Scientist: The target is a DUF5655 domain-containing protein from Actinomycetes, with this sequence: MSESADDAIAAFFAGKPHSLEIFTVLRELIAANGPAELSVASQIGFGRARKFAWVSLYNISGRNPEGTVQIMLAIDREIAGPPVYRVNQVGRARWNHLVVVHSLAEAHDPELADLIAAAYRFGAK

The starting antibody Fv, numbered sequentially along its heavy (H:) and light (L:) chains, is: VH: QVQLVQSGAEVKKPGSSVKVSCKASGGTSTRTLISWVRQAPGQGLEYLGWILINNGSAKYNEKFKGRVTITADKSTSTAYMELSSLRSEDTAVYYCARSDYSLTKGYSWLEYWGQGTMVTVSS VL: DVVMTQSPLSLPVTLGQPASISCRSSQSLLFSGGNTYLYWFQQRPGQSPRRLIYKNGNRDSGVPDRFSGSGSGTDFTLKISRVEAEDVGVYYCMQSIDFPFTFGQGTKLEIK

In silico complex, binder last:
Amino acid sequence: MSESADDAIAAFFAGKPHSLEIFTVLRELIAANGPAELSVASQIGFGRARKFAWVSLYNISGRNPEGTVQIMLAIDREIAGPPVYRVNQVGRARWNHLVVVHSLAEAHDPELADLIAAAYRFGAK
Amino acid sequence: QVQLVQSGAEVKKPGSSVKVSCKASGGTSTRTLISWVRQAPGQGLEYLGWILINNGSAKYNEKFKGRVTITADKSTSTAYMELSSLRSEDTAVYYCARSDYSLTKGYSWLEYWGQGTMVTVSS
Amino acid sequence: DVVMTQSPLSLPVTLGQPASISCRSSQSLLFSGGNTYLYWFQQRPGQSPRRLIYKNGNRDSGVPDRFSGSGSGTDFTLKISRVEAEDVGVYYCMQSIDFPFTFGQGTKLEIK
Repeated sequence: MSESADDAIAAFFAGKPHSLEIFTVLRELIAANGPAELSVASQIGFGRARKFAWVSLYNISGRNPEGTVQIMLAIDREIAGPPVYRVNQVGRARWNHLVVVHSLAEAHDPELADLIAAAYRFGAK
Repeated sequence: QVQLVQSGAEVKKPGSSVKVSCKASGGTSTRTLISWVRQAPGQGLEYLGWILINNGSAKYNEKFKGRVTITADKSTSTAYMELSSLRSEDTAVYYCARSDYSLTKGYSWLEYWGQGTMVTVSS
Repeated sequence: DVVMTQSPLSLPVTLGQPASISCRSSQSLLFSGGNTYLYWFQQRPGQSPRRLIYKNGNRDSGVPDRFSGSGSGTDFTLKISRVEAEDVGVYYCMQSIDFPFTFGQGTKLEIK
């Protein structure tokens, strides 16, 4: 069960060891808020009553080097400014916040931990 | 061997502050979460909050908001809990506890405990 | 906050006999995916708490097999199959499904 999810995660990050290190930090930050269901598809999703975070390795331009991880965070309000790269309202009480994490130092940013906590609260509904 | 060593007992006057330390050894700071739990004499356990030593992110029980500050020194693997505006009802043993993270199981909540620090608030 | 209610609060037992401690939560501790976020701690006189059981039914290393945790949803039980003198102390349940984490009131186990 959990070992099967770990196999899927390993496959998702195959050949991308720095991105996997960043993901491991993000997963720790999410888990520090409480339990979350993890699913692996084209993105790695995290949910409670509803999904609140999605991890992806998008490299549409081909210019993102290995070691870059994107995380989308659903929050019930707009939070502008670093580390948020882009925010879009996608419902009356839902804003999707994109954070692009380029390093372990960025993964450890306390502001990112705060955004993750807000998304975790959003996931409760 | 995981060890949590806390600072010594304190006697404080009402209205003052106390800062208790908890030094963690035998693990890595990137996977170490330190919780603070208190126990008034003859009473049960009360959760105060936690800190991630590596990045300093902390979360607090709302009951104590504005009076509790939890910090960490990553270089010494030490967490600190400071309680301000002390009252007699803050007299308690203050414990730190360690929860290690595992990819397969998440946090192993409150697996290891410090020896406790008695804080006595009296006039 | 999730309220954790233990019973009994005082539990005198005869040495060698079984003991059973109940814990009830104000909301389900079962998370989708199957884990139940319920923990049991033992506090011997004058000592720090010690975790006995994690995630409902899992014994920690070094915990005697006479201790077992069971239950589902909102109702949980810690059982000691044969009480020994060293089991004297206070037992606490705790939940980790919703912050802040909360403990039951404690059950004081005594040898009569």

Colleague: All the structures and outcomes here are computed, and none is measured in an assay.

Scientist: What happens with Y to R at position L:37, in CDR-L1?

Colleague: Computed binding goes down sharply. L:Y37 rests against target P35, whereas the arginine variant has no reliable predicted pose, so its contacts are unknown. A flat aromatic face probably suits the proline ring better than a flexible, charged side chain does. The starting design remains the parent sequence.

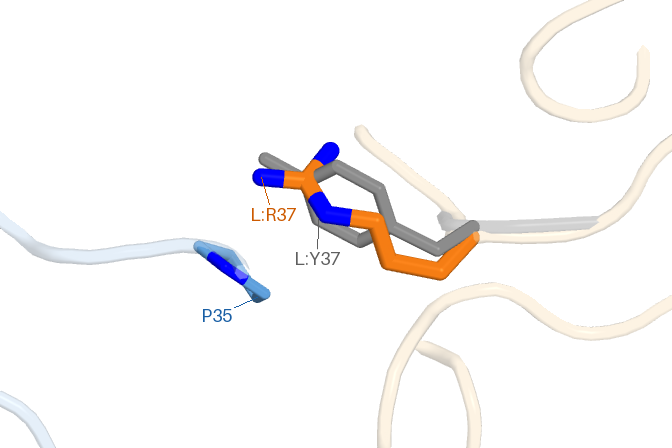
Y to R at L:37 near target P35, overlaid on the parent's pose, with the old side chain gray, the new one orange and the target blue. Throughout, dashed lines are the polar contacts of just the one model drawn; the text goes by what most predictions agree on, which may be fewer bonds.

Scientist: How about N to T at position H:55 together with Y to F at position H:107?

Colleague: The pair is predicted to boost binding, and both substitutions enter the parent sequence. In CDR-H2, H:55 touches target H108 before and after. In CDR-H3, H:F107 gives up the tyrosine's hydrogen bond to the target E28 backbone, but lies against that residue and still covers A31 and A32. H:L52 also shifts from target A32 to E28. The hydroxyl seems dispensable, though neither substitution can be credited alone.

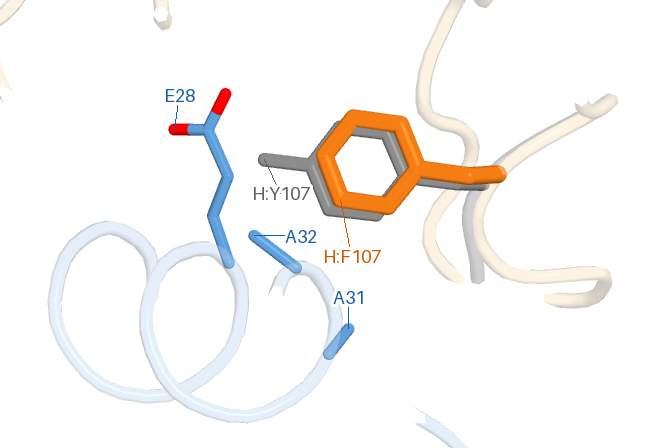
Y to F at H:107, with target E28, A31 and A32.

Scientist: And Y to Q at position H:101, in CDR-H3?

Colleague: Predicted affinity falls steeply, so the tyrosine stays. Its ring lies over target E28 and A31, while the glutamine variant cannot be placed with confidence. A narrower, polar side chain may be unable to replace that broad contact with the helix.

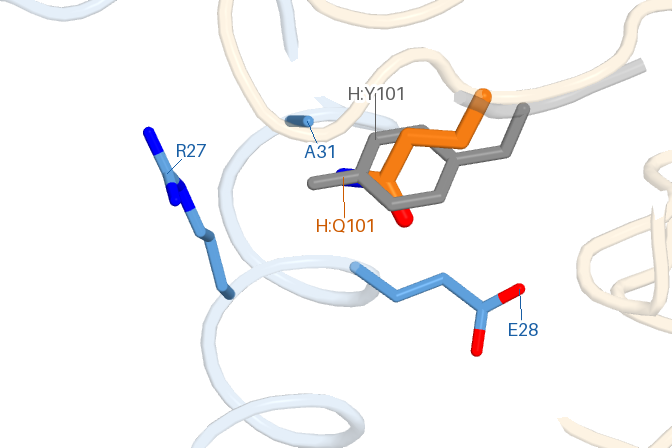
Y to Q at H:101, with target R27, E28 and A31.

Scientist: What does D to L at position L:98 do?

Colleague: It is expected to hurt binding and is not kept. L:D98, in CDR-L3, forms a salt bridge with target R48, which leucine only grazes. Losing the negative charge beside that arginine is the likely cost.

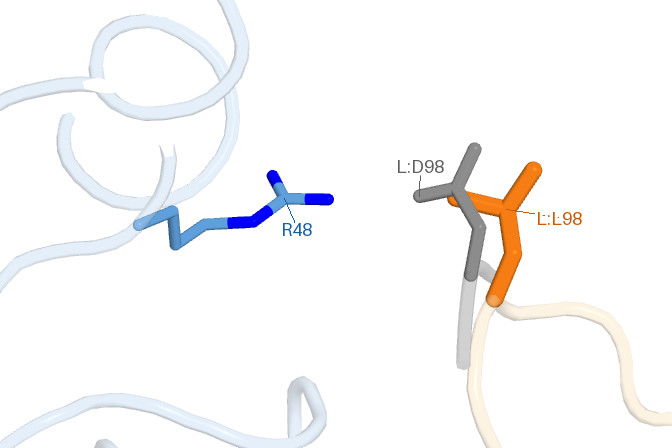
D to L at L:98, with target R48.

Scientist: What about G to D at position L:33, in CDR-L1?

Colleague: Computed binding goes up, and L:D33 joins the parent sequence. The glycine just brushes target M1, and the aspartate makes no consistent contact with the target, so the contacts do not explain the gain.

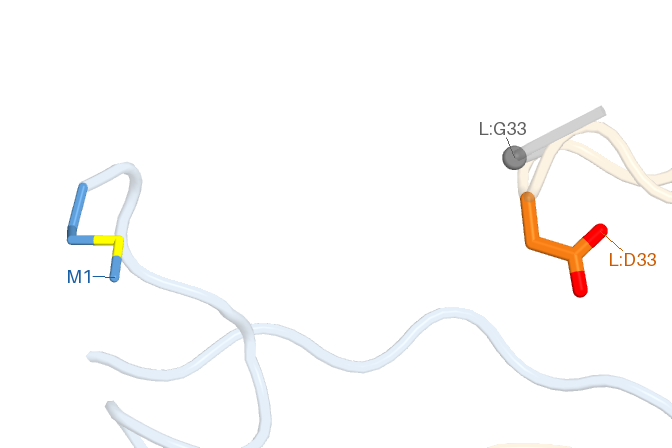
G to D at L:33, with target M1.

Scientist: How does F to L at position H:107 fare?

Colleague: It is predicted to diminish binding greatly. Leucine still meets target A31 and A32 but loses E28, and the backbone hydrogen bond from H:L103 to target R27 disappears. The ring may both span more of the helix and help hold the loop against it. Phenylalanine stays.

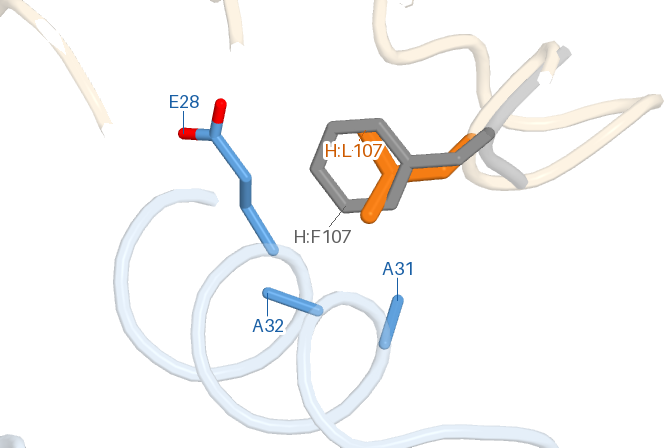
F to L at H:107, with target E28, A31 and A32.

Scientist: And W to Y at position H:109, in the same loop?

Colleague: Predicted affinity falls a long way, so tryptophan is retained. H:W109 presses against target A32, whereas tyrosine hydrogen bonds to the backbone of target A31. Elsewhere, H:K59 trades its hydrogen bond to target N33 for contact with A117, the L:I97 backbone bonds to target Y120, and L:F101 meets target N33. These new contacts apparently cannot make up for losing the large indole against the alanine and disturbing the surrounding arrangement.

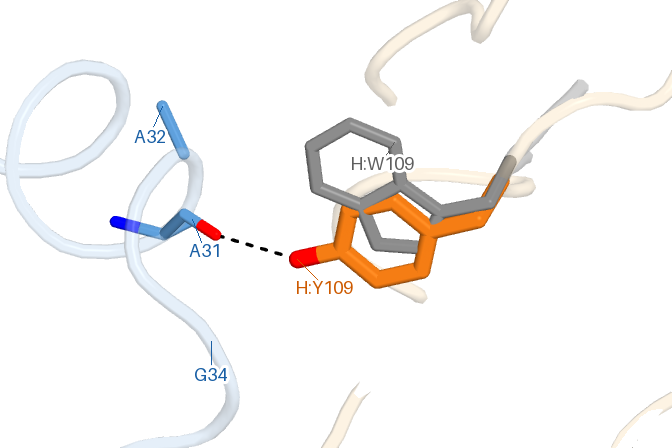
W to Y at H:109, with target A31, A32 and G34.

Scientist: What comes of L to V at position H:52, in CDR-H2?

Colleague: Computed binding goes far down, and the parent sequence keeps leucine. H:L52 sits against target E28, which valine scarcely reaches. Both side chains are hydrophobic, so length and shape are probably what matter here.

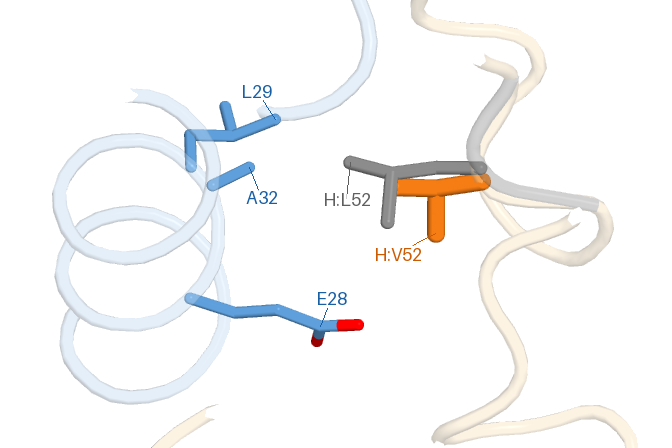
L to V at H:52, with target E28, L29 and A32.

Scientist: What about F to M at position H:107?

Colleague: That is expected to hurt, so phenylalanine stays again. Like leucine, methionine keeps target A31 and A32 but loses E28, along with the H:L103 backbone bond to target R27. Tyrosine and phenylalanine both preserve that bond, which suggests the position needs an aromatic ring and that hydrophobicity alone is insufficient.

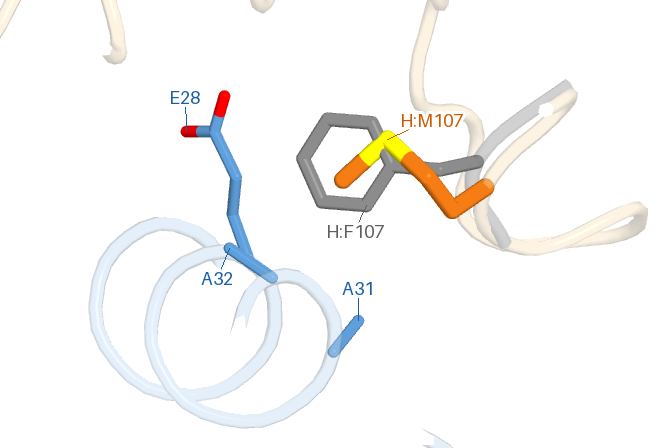
F to M at H:107, with target E28, A31 and A32.

Scientist: How does S to I at position H:57, in CDR-H2, turn out?

Colleague: Predicted affinity rises, and this variant becomes the parent sequence. Serine only skims target L29 and A113, while isoleucine settles against both and against target H108. The larger nonpolar side chain plausibly covers a partly hydrophobic patch that serine leaves open.

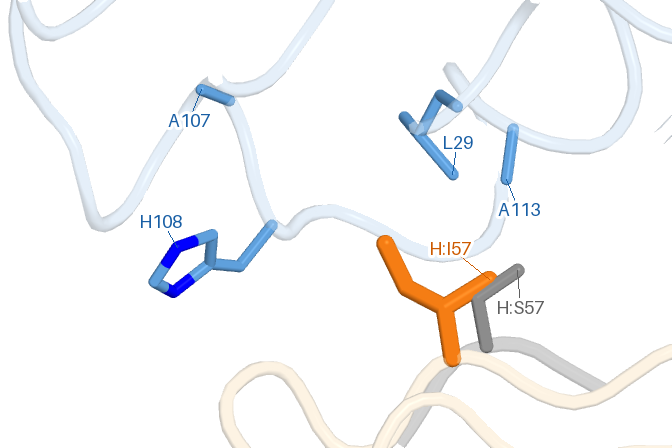
S to I at H:57, with target L29, A107, H108 and A113.

Scientist: And K to T at position H:59, further along that loop?

Colleague: It is predicted to diminish binding, so lysine remains. H:K59 hydrogen bonds to target N33, despite lying near the positive charge of target R121. Threonine has no lasting target contact. The backbones of L:I97 and L:F99 gain hydrogen bonds to target Y120 and N33, respectively, but H:W50 loses its bond to the target A32 backbone and H:I57 leaves target A113. Lysine's reach seems to be worth more than any relief from charge repulsion.

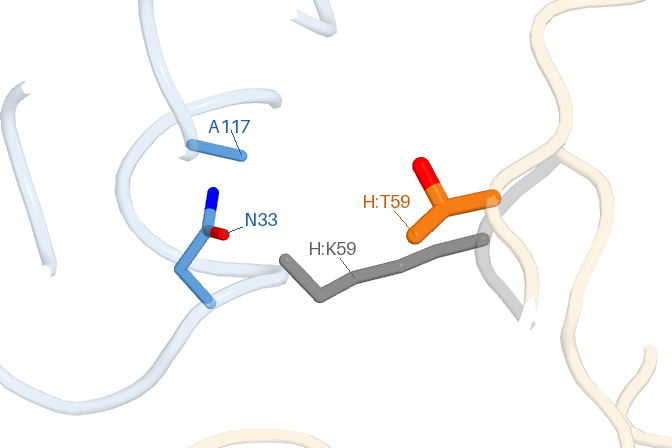
K to T at H:59, with target N33 and A117.

Scientist: What does T to V at position H:55 do?

Colleague: Computed binding is essentially unchanged, and threonine stays. The two residues have similar shapes and both lean on target H108, so the threonine hydroxyl appears to contribute little.

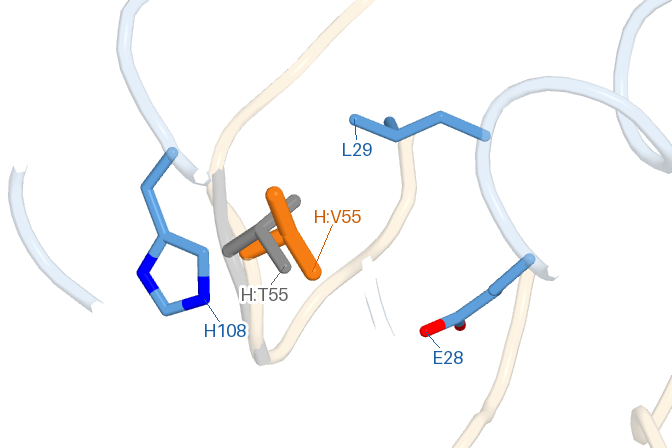
T to V at H:55, with target E28, L29 and H108.

Scientist: How about T to N at position H:55 with L to G at position H:103?

Colleague: Predicted affinity holds about level, and the pair is not carried forward. Asparagine still touches target H108. In CDR-H3, glycine loses leucine's side-chain contact with target R27 but keeps the backbone hydrogen bond, and H:T104 gains a hydrogen bond to target D6. The backbone may be what counts at H:103, although offsetting effects cannot be excluded.

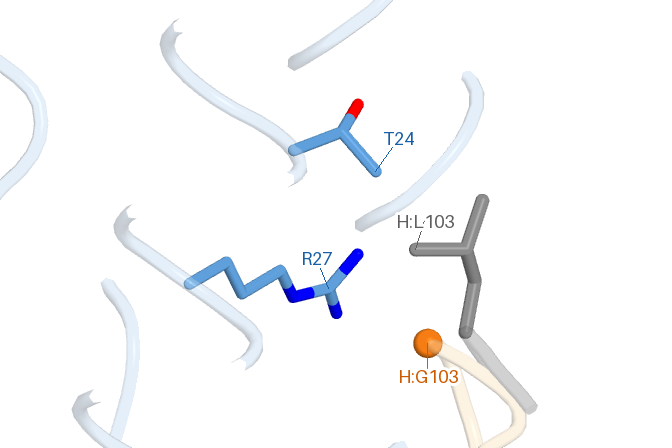
L to G at H:103, with target T24 and R27.

Scientist: And R to V at position H:31, in CDR-H1, with I to L at position H:57?

Colleague: Together they are expected to make little difference, so the parent sequence stands. Valine stays against target E28 but cannot form arginine's salt bridge. Leucine keeps target L29, H108 and A113 and adds P110. A loss and a gain may cancel, or both substitutions may be nearly neutral.

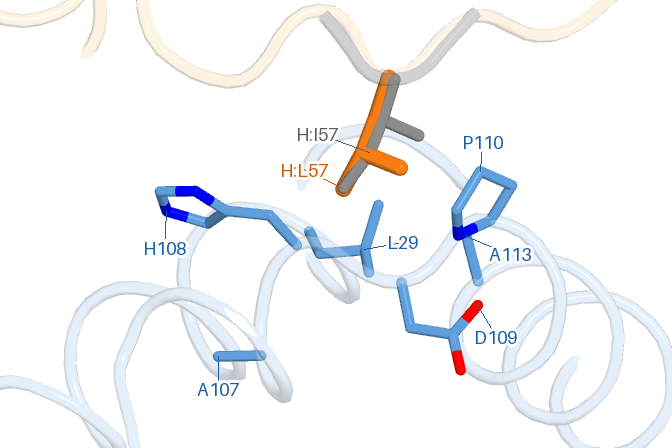
I to L at H:57, with target L29, H108, P110 and A113.

Scientist: What happens with R to W at position H:31 and Y to F at position H:101?

Colleague: Computed binding goes down, and neither is kept. Tryptophan contacts target T24 and E28, without the salt bridge. Phenylalanine retains target E28 and A31 and also meets R27. The H:V31 variant lacks that salt bridge too and holds level, so the bridge may not be the whole explanation. Tryptophan's bulk or the missing tyrosine hydroxyl could contribute, but this pair cannot separate them.

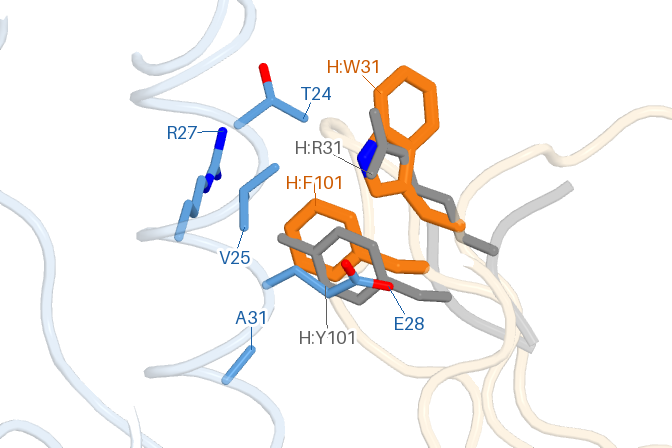
R to W at H:31 and Y to F at H:101, with target T24, V25, R27, E28 and A31.

Scientist: Which design comes out best overall?

Colleague: The one carrying H:T55, H:I57, H:F107 and L:D33. Its predicted binding is far better than the starting design's, and its interface is modelled with confidence. Its sequence is: VH: QVQLVQSGAEVKKPGSSVKVSCKASGGTSTRTLISWVRQAPGQGLEYLGWILINTGIAKYNEKFKGRVTITADKSTSTAYMELSSLRSEDTAVYYCARSDYSLTKGFSWLEYWGQGTMVTVSS VL: DVVMTQSPLSLPVTLGQPASISCRSSQSLLFSDGNTYLYWFQQRPGQSPRRLIYKNGNRDSGVPDRFSGSGSGTDFTLKISRVEAEDVGVYYCMQSIDFPFTFGQGTKLEIK

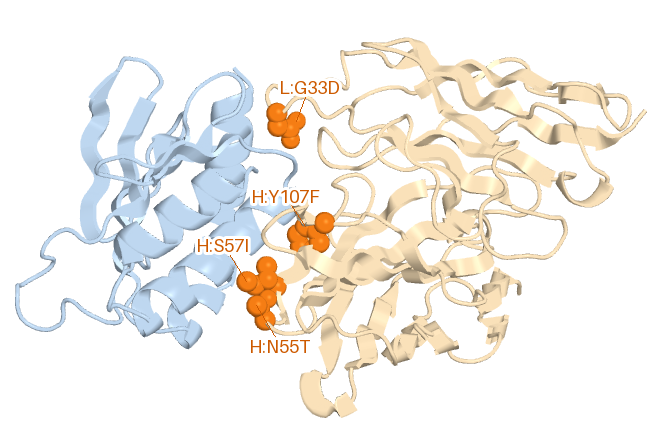
The whole final complex, with the target pale blue, the binder pale orange and the side chains that differ from the start as orange spheres.

Scientist: So what does this target want from a binder?

Colleague: The predictions favor aromatic rings over the target helix bearing E28, A31 and A32, supplied by H:Y101, H:F107 and H:W109, with H:L52 long enough to reach E28. H:W50 also contacts A32, though no variant tests it. They favor a sizeable nonpolar residue such as isoleucine at H:57, against target L29, H108 and A113, and lysine at H:59 to reach target N33.

On the light chain, they favor the L:Y37 ring against target P35 and the negative charge of L:D98 beside target R48. L:D33 is preferred for reasons the contacts leave unclear. H:55 accepts threonine or valine, while the apparent tolerance at H:31 and H:103 rests only on paired substitutions.

The predictions argue against replacing the central rings with smaller or nonaromatic side chains, shortening H:L52 or H:K59, removing the charge at L:98, and combining H:W31 with H:F101.